# Pairing an antibody with a surface that is part grease, part positive charge

How does one antibody grip a surface where nonpolar helix faces, an exposed strand edge and several arginines and lysines sit side by side? Nonpolar side chains suit the first, hydrogen bonds the second and acids the third, but each has to land in its own place. The target is ribosomal protein L17 from the Parcubacteria group, a component of the large ribosomal subunit. The binder is an antibody Fv, with its heavy chain written HC and its light chain LC. Structures and outcomes here are all computed from predicted interfaces; nobody has measured binding.

Target sequence: MRHRKKRAILDRKSGPRTGLLRSLFRALITYGHITTTTARAKAVRAMAEKALSTASTPTLSHRRILIELTGSPQLVARTIETAKKYEHRNSGYIRIYRRMHRKGDGAQTVTVTLLHN

Starting antibody: VH: EVQLQESGPSLVKPSQTLSLTCSVTGDSDSDDLWSWIRKFPGNKLEYMGYILDSETFYYHPSLKSRISITRDTSKNQYYLQLNSVTTEDTATYYCARLPMDYWGQGTSVTVSS VL: DIVLTQSPATLSVTPGDSVSLSCRASQSVGDYLHWYQQKSHESPRLLIKYASQLVSGIPSRFSGSGSGTDFTLSINSVETEDFGMYFCQQGRSPPITFGGGTKLEIK

Structure prediction before any mutation:
Amino acid sequence: MRHRKKRAILDRKSGPRTGLLRSLFRALITYGHITTTTARAKAVRAMAEKALSTASTPTLSHRRILIELTGSPQLVARTIETAKKYEHRNSGYIRIYRRMHRKGDGAQTVTVTLLHN
Amino acid sequence: EVQLQESGPSLVKPSQTLSLTCSVTGDSDSDDLWSWIRKFPGNKLEYMGYILDSETFYYHPSLKSRISITRDTSKNQYYLQLNSVTTEDTATYYCARLPMDYWGQGTSVTVSS
Amino acid sequence: DIVLTQSPATLSVTPGDSVSLSCRASQSVGDYLHWYQQKSHESPRLLIKYASQLVSGIPSRFSGSGSGTDFTLSINSVETEDFGMYFCQQGRSPPITFGGGTKLEIK
Repeated sequence: MRHRKKRAILDRKSGPRTGLLRSLFRALITYGHITTTTARAKAVRAMAEKALSTASTPTLSHRRILIELTGSPQLVARTIETAKKYEHRNSGYIRIYRRMHRKGDGAQTVTVTLLHN
Repeated sequence: EVQLQESGPSLVKPSQTLSLTCSVTGDSDSDDLWSWIRKFPGNKLEYMGYILDSETFYYHPSLKSRISITRDTSKNQYYLQLNSVTTEDTATYYCARLPMDYWGQGTSVTVSS
Repeated sequence: DIVLTQSPATLSVTPGDSVSLSCRASQSVGDYLHWYQQKSHESPRLLIKYASQLVSGIPSRFSGSGSGTDFTLSINSVETEDFGMYFCQQGRSPPITFGGGTKLEIK
């Protein structure tokens, strides 16, 4: 039993690209913003727009879609609560702000934020 | 179920680099975001930054020129480097998982001649 | 930067009293306001997330209210284990910031 707990969990720890996008979305929903590269920002914006639009009508089928999209029932609950703040909206939940390029590393970073106002 | 432990020197001289390690056990998700926070004498907390990986990280603007947060996924460890420290960097340093539901026990660092 | 101002700085009470701790933000943070407790010689512990959502495992005598700029942490019938520091934290806008804290101490 003890061997199944820790070592087996660590041995199965391998994050696919879907897991990365889910982690970015989790941070965005949890803190209202995340700083990342432009390419990742566009990807998480697309996911967040879909998730928040789906969450605006939280039927059982939509909850199932959200669980599959996000991988987390707790995150689904927060996503639904977040969507309530966008009453009368079907899109435009996300804004991307440009940040200064890091010198020498070439990556352009941006901050993705939820619109609340 | 997730445990975090900070380690590193308790005393650092001014102008040197402070290097701390956060070791994580019990965590099965390598895609979590990890934070460094410090508490100054007088109970003031400062959020220093977070990391997911080399493309997704955040540094507090006041520390941006001096701070580096990195990770080693094979060791499940997260690192803080703070360059050019002064006595004003004396604090207890914590690592925490976003959304800060798990915190390490903290490590006290004094910057002194 | 969003400044969080906590008041009072120190609150002295007798166990059994009910208390309210204030956190005021310099700009609206919506409900992205979280509360932490830190007892002596311990790490901070998340009590309330999103202004009013009690974290699993936290006693029901704790509650949070408010939105926008004015937030309150309430403790009904303070127990001896509740003494310590209380911090609010906002995550709506970078930089992520904490309030200055309220010390809850025995009268």

Residues are numbered sequentially along each chain shown, not by an antibody scheme. In the starting model, HC covers the target helix around L20, S23, L24 and A27 and reaches R40 and the strand at T35 to T37. LC covers T30, Y31 and H33, with R78 and K85 alongside. Each step below mutates the best design so far, called the parent.

## CDR-L1, beside Y31 and the R78/K85 pair

Step 1 is LC Y32P. In the parent, Y32 lies against target T30, Y31 and G32, and its side chain hydrogen-bonds to the backbone of I29 and to R78. The mutation brings a large predicted loss, so the parent stays. The model finds no reliable placement for the variant, which leaves no new contacts to read. Proline has neither the ring nor the hydroxyl of tyrosine, and that probably matters here.

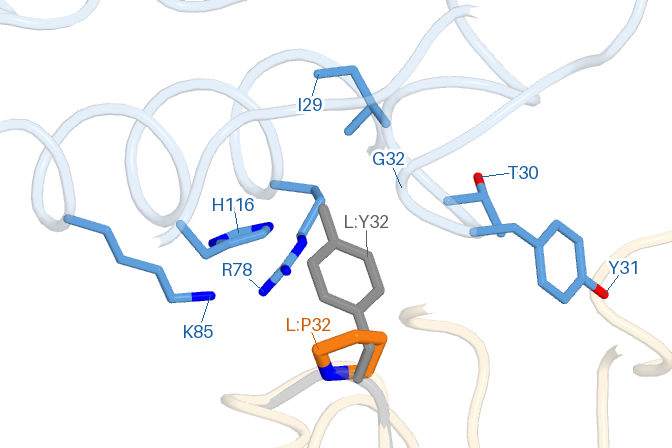
LC Y32P laid onto the earlier design's pose, with the old side chain in gray, the new one in orange and target residues including I29, Y31 and R78 in blue. Each close-up shows one of several predicted models, with close polar atoms joined by dashes; the text counts only contacts that most of the models share.

Step 2 is LC D31E. D31 forms salt bridges with target R78 and K85. Although the negative charge is kept, the variant is far inferior by the score, and the parent is retained. Again no trustworthy pose emerges. Glutamate is one carbon longer, so the likely lesson is that length counts here as well as charge.

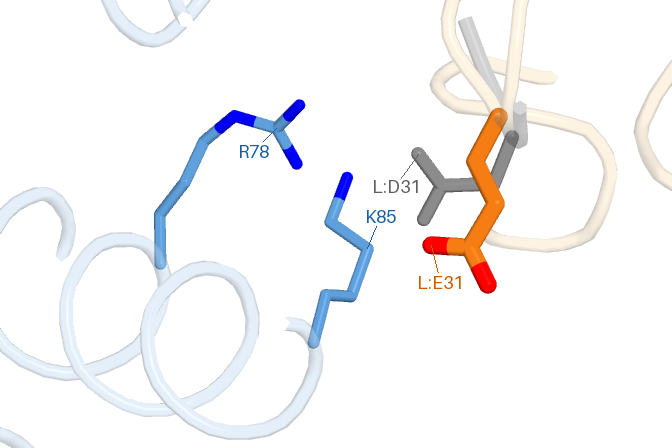
LC D31E beside target residues R78 and K85.

## CDR-H2, CDR-H1 and CDR-L3, around the target strand

Step 3 is HC T56V. T56 packs against target L24, I34 and T36 and hydrogen-bonds to T36 and R40. Valine is close to threonine in size but has no hydroxyl. It comes out far behind in the prediction, without a dependable pose, and is dropped. The lost hydrogen-bonding ability is the plausible cause, since the bulk hardly changes.

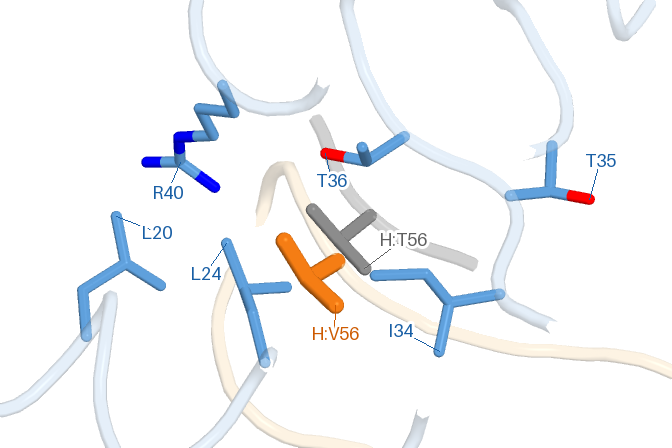
HC T56V among target residues L24, I34, T36 and R40.

Step 4 combines HC L33F with LC P94R. L33 packs on target S23 and A27, while P94 rests on H33. The pair scores level with the parent, so it isn't carried forward. F33 adds contact with L24, and R94 hydrogen-bonds to H33 and T35 while also touching I34. HC S54 and E55 gain backbone hydrogen bonds to R102, but LC Y32 loses its bond to the backbone of I29. Gains and losses may offset each other; the pair can't tell us what either mutation does alone.

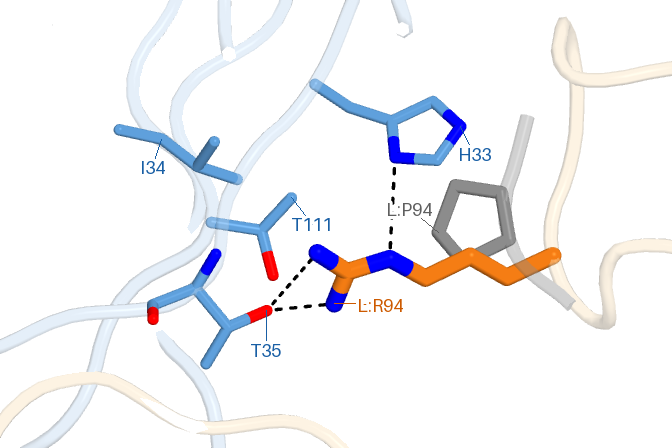
LC P94R near target residues H33, I34 and T35.

## CDR-L1 and CDR-L3, on either side of Y31

Step 5 is LC Y32W, at the position from step 1 and with the same parent contacts: T30, Y31 and G32 by packing, the I29 backbone and R78 by hydrogen bonds. Tryptophan is predicted to diminish binding severely, and the parent stands. No reliable interface is modelled. An aromatic ring alone seems not to be enough; tryptophan is larger and lacks the tyrosine hydroxyl.

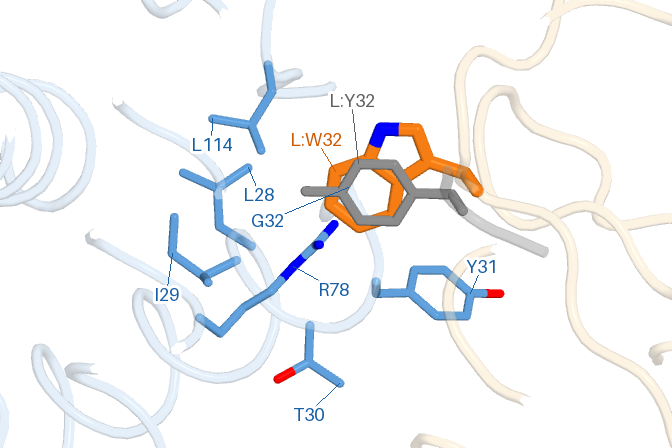
LC Y32W near target residues I29, T30, Y31 and R78.

Step 6 is LC G91T. G91 has no side chain to offer, but its backbone hydrogen-bonds to target H33. Threonine is predicted to boost binding, a plain gain, and becomes part of the new parent. T91 keeps the backbone bond to H33 and now packs on Y31. Extra side-chain contact is a reasonable explanation. Elsewhere, HC K64 no longer sits close to the like-charged R99, which may also help.

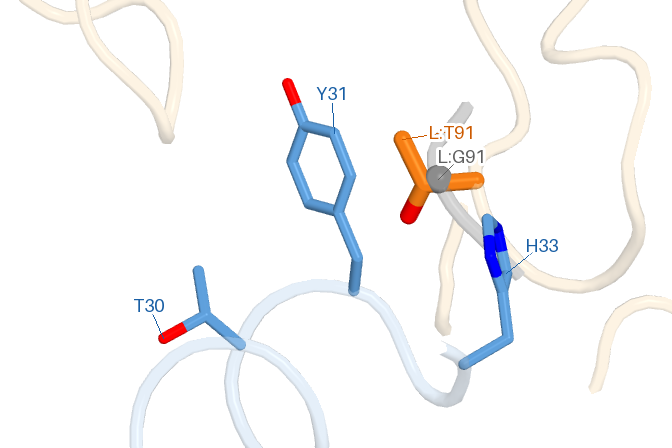
LC G91T near target residues T30, Y31 and H33.

## CDR-H2 and CDR-L1, from the strand to the basic patch

Step 7 is HC Y50F. Y50 packs on target I34, and its side chain hydrogen-bonds to the backbone of T35. Taking away just the hydroxyl produces a large predicted loss, so the parent is kept. The variant has no confident placement. Phenylalanine retains the ring but can't make that hydrogen bond, which is the likeliest reason for the drop.

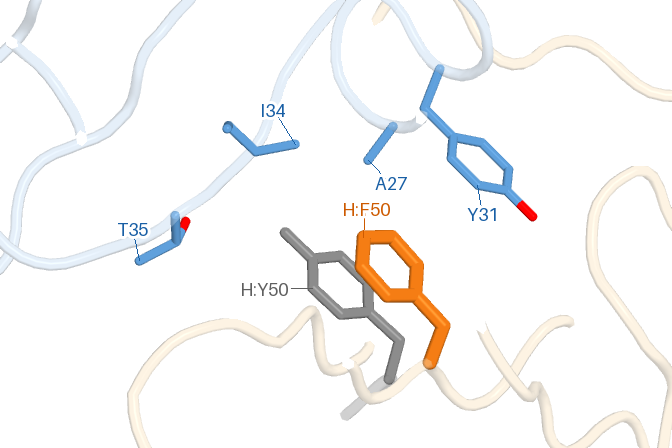
HC Y50F near target residues I34 and T35.

Step 8 is HC T56S, returning to the threonine that packs on L24, I34 and T36 and hydrogen-bonds to T36 and R40. Serine ends up on a par with the parent, and the parent stays. S56 keeps both hydrogen bonds but packs only on T36. Nearby, HC L98 gains contact with A27 as P99 loses T30. Set beside valine's failure, this suggests that the hydroxyl matters more than the methyl group.

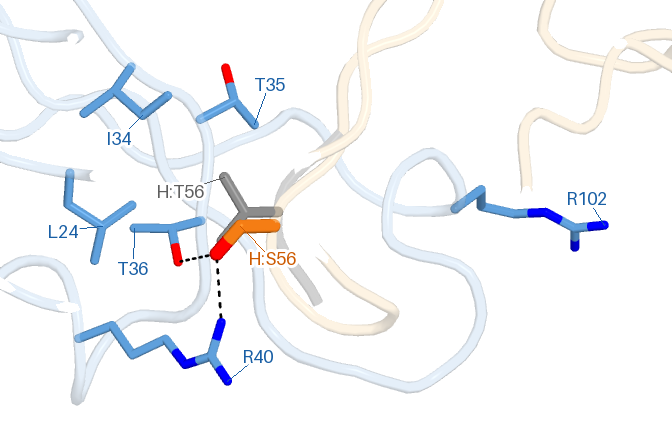
HC T56S among target residues L24, I34, T36 and R40.

Step 9 is LC D31R. D31 still bridges to target R78 and K85, though it also lies near the like-charged E81. Arginine is far behind in the prediction and is not adopted. There is no usable pose, but the chemistry is simple: a positive side chain would now face two positive ones, and repulsion probably outweighs any attraction to E81.

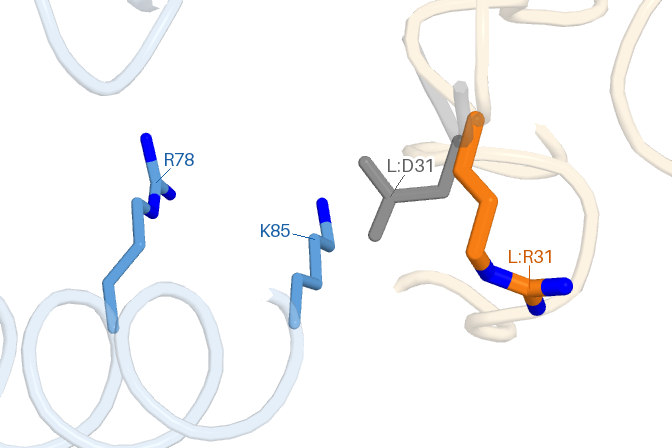
LC D31R beside target residues R78 and K85.

Step 10 is HC L52E. In the current parent L52 packs on target S23; in the starting model it touched L20 and L24. The acid brings a heavy predicted loss, and leucine remains. With no dependable pose, the contacts can't show why. Placing a charge where a nonpolar side chain sat against the helix is the probable problem.

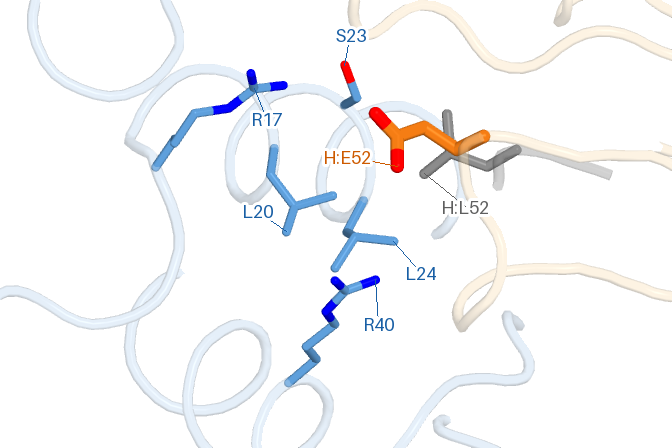
HC L52E near target residues L20, S23, L24 and R40.

Step 11 is LC Y32I. Y32 now touches H116 as well as T30, Y31 and G32, and keeps its hydrogen bonds to R78 and the I29 backbone. Isoleucine is far inferior by the score, so tyrosine stays. Once more the model offers no reliable pose. Like proline and tryptophan before it, isoleucine lacks the phenol hydroxyl, a loss that fits all three results.

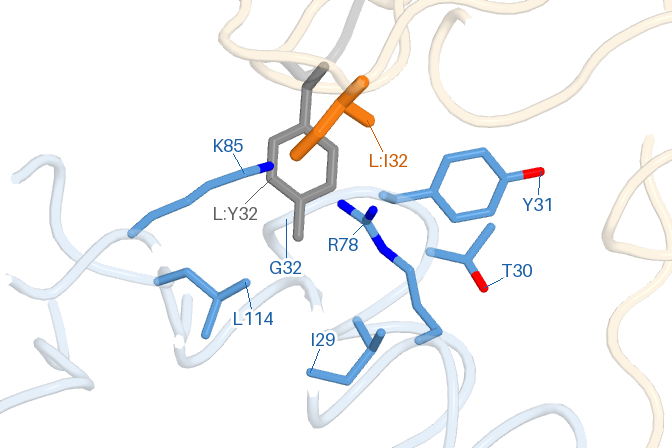
LC Y32I near target residues I29, T30, Y31 and R78.

## CDR-H3 and CDR-L3, around T30 and Y31

Step 12 joins HC P99I and LC T91E. P99 packs on target T30; T91 packs on Y31 and hydrogen-bonds to H33 through its backbone. Together the mutations are predicted to weaken binding greatly, and neither is kept. No confident interface remains. Glutamate puts a charge beside Y31, which could hurt, but the pair doesn't reveal which mutation is responsible.

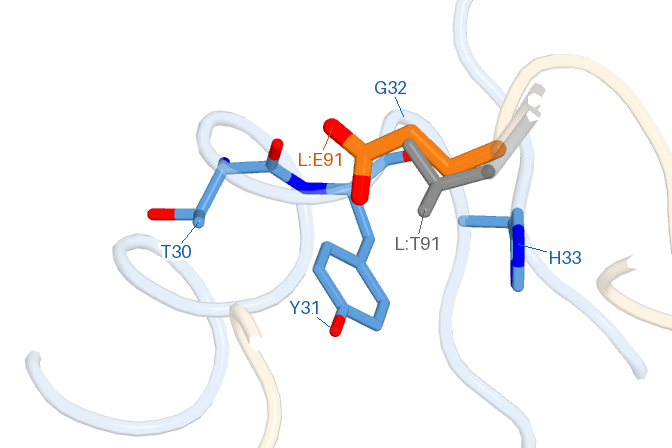
LC T91E laid onto the earlier design's pose, near target residues T30, Y31 and H33.

Step 13 is HC P99L, starting again from P99 and its contact with T30. Leucine comes out ahead in the prediction by a plain margin and enters the parent. L99 still packs on T30, while neighboring L98 picks up contact with R26 and LC Y32 gives up T30. These small shifts don't really explain the gain. Leucine's larger, more flexible nonpolar side chain may suit the spot better.

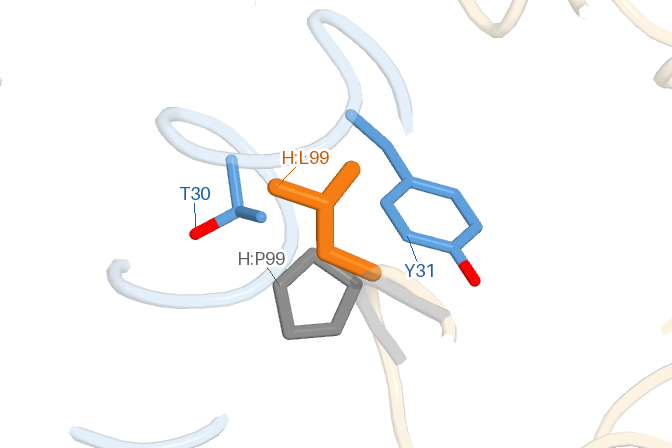
HC P99L near target residues T30 and Y31.

## CDR-H1, with CDR-L1 at the K85 side

Step 14 is HC L33I. L33 packs on target A27 in this parent. Isoleucine makes no real difference to the score, and leucine is retained. I33 touches I34 as well as A27, and LC R92 gains a hydrogen bond to H116, yet neither addition registers as an advantage. The two side chains are similar in size and equally nonpolar, which fits a tie.

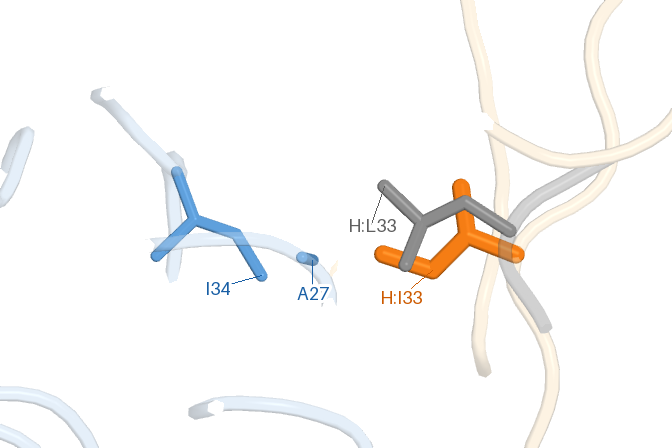
HC L33I near target residues A27 and I34.

Step 15 pairs HC D31L with LC G30S. HC D31 packs on and hydrogen-bonds to S23, and forms a salt bridge with R26; LC G30 has no steady target contact. The pair earns a predicted gain, and both mutations are carried forward. L31 packs on G19 and keeps the backbone hydrogen bond to S23, while S30 hydrogen-bonds to K85. LC Y32 exchanges its I29 backbone bond for one to H116. HC D32 still pairs with R26, which may soften the loss of D31's charge. The credit can't be divided between the two.

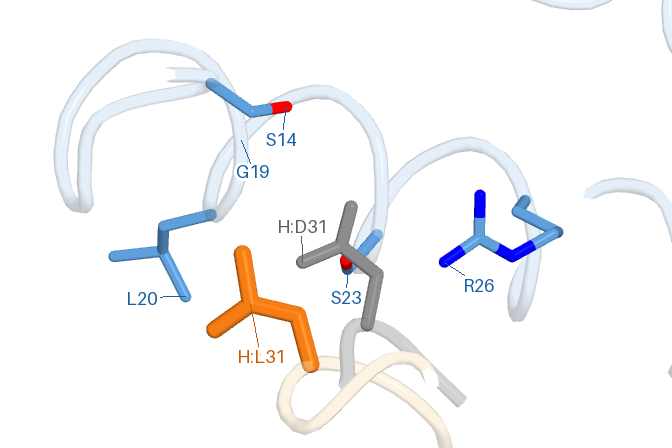
HC D31L near target residues G19, S23 and R26.

The last parent is the overall best. It carries HC D31L and P99L with LC G30S and G91T, and is predicted to be far ahead of the starting antibody.

Final antibody: VH: EVQLQESGPSLVKPSQTLSLTCSVTGDSDSLDLWSWIRKFPGNKLEYMGYILDSETFYYHPSLKSRISITRDTSKNQYYLQLNSVTTEDTATYYCARLLMDYWGQGTSVTVSS VL: DIVLTQSPATLSVTPGDSVSLSCRASQSVSDYLHWYQQKSHESPRLLIKYASQLVSGIPSRFSGSGSGTDFTLSINSVETEDFGMYFCQQTRSPPITFGGGTKLEIK

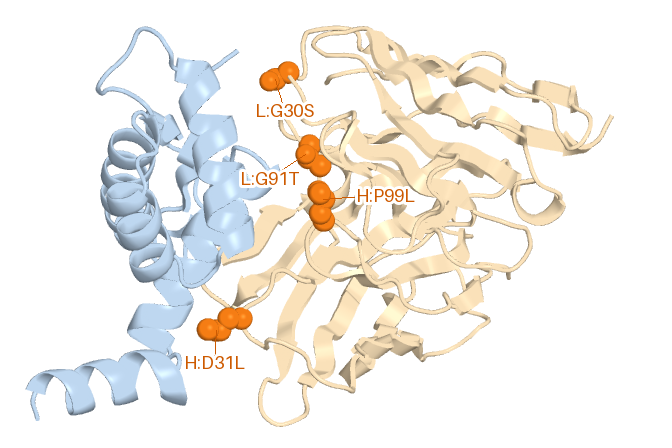
The whole final complex, with the target in pale blue, the binder in pale orange and the side chains that differ from the start as orange spheres.

## What this target wants from a binder

For the strand edge, the predictions favor side chains with a hydroxyl: tyrosine at HC 50 for the T35 backbone, and threonine or serine at HC 56 for T36 and R40. Phenylalanine and valine at these positions are predicted to be costly.

For the basic patch at R78 and K85, they favor aspartate at LC 31. Neither a longer acid nor a positive charge replaces it. LC 32 calls for tyrosine; its hydrogen-bonding partners shift between models, but every substitute tried fares badly.

Against the helix, keep HC 52 nonpolar and avoid an acid there. HC 33 accepts leucine or isoleucine, and perhaps phenylalanine, which was tried only in a pair. Leucine is favored over proline at HC 99, and threonine over glycine at LC 91. Glutamate at LC 91 and isoleucine at HC 99 remain doubtful because they failed together. Leucine at HC 31 and serine at LC 30 are favored only as a pair.

HC D32, D53 and E55 pair with R26 and R40 in the final model. They were never mutated, so their importance is a reasonable expectation that these steps don't test.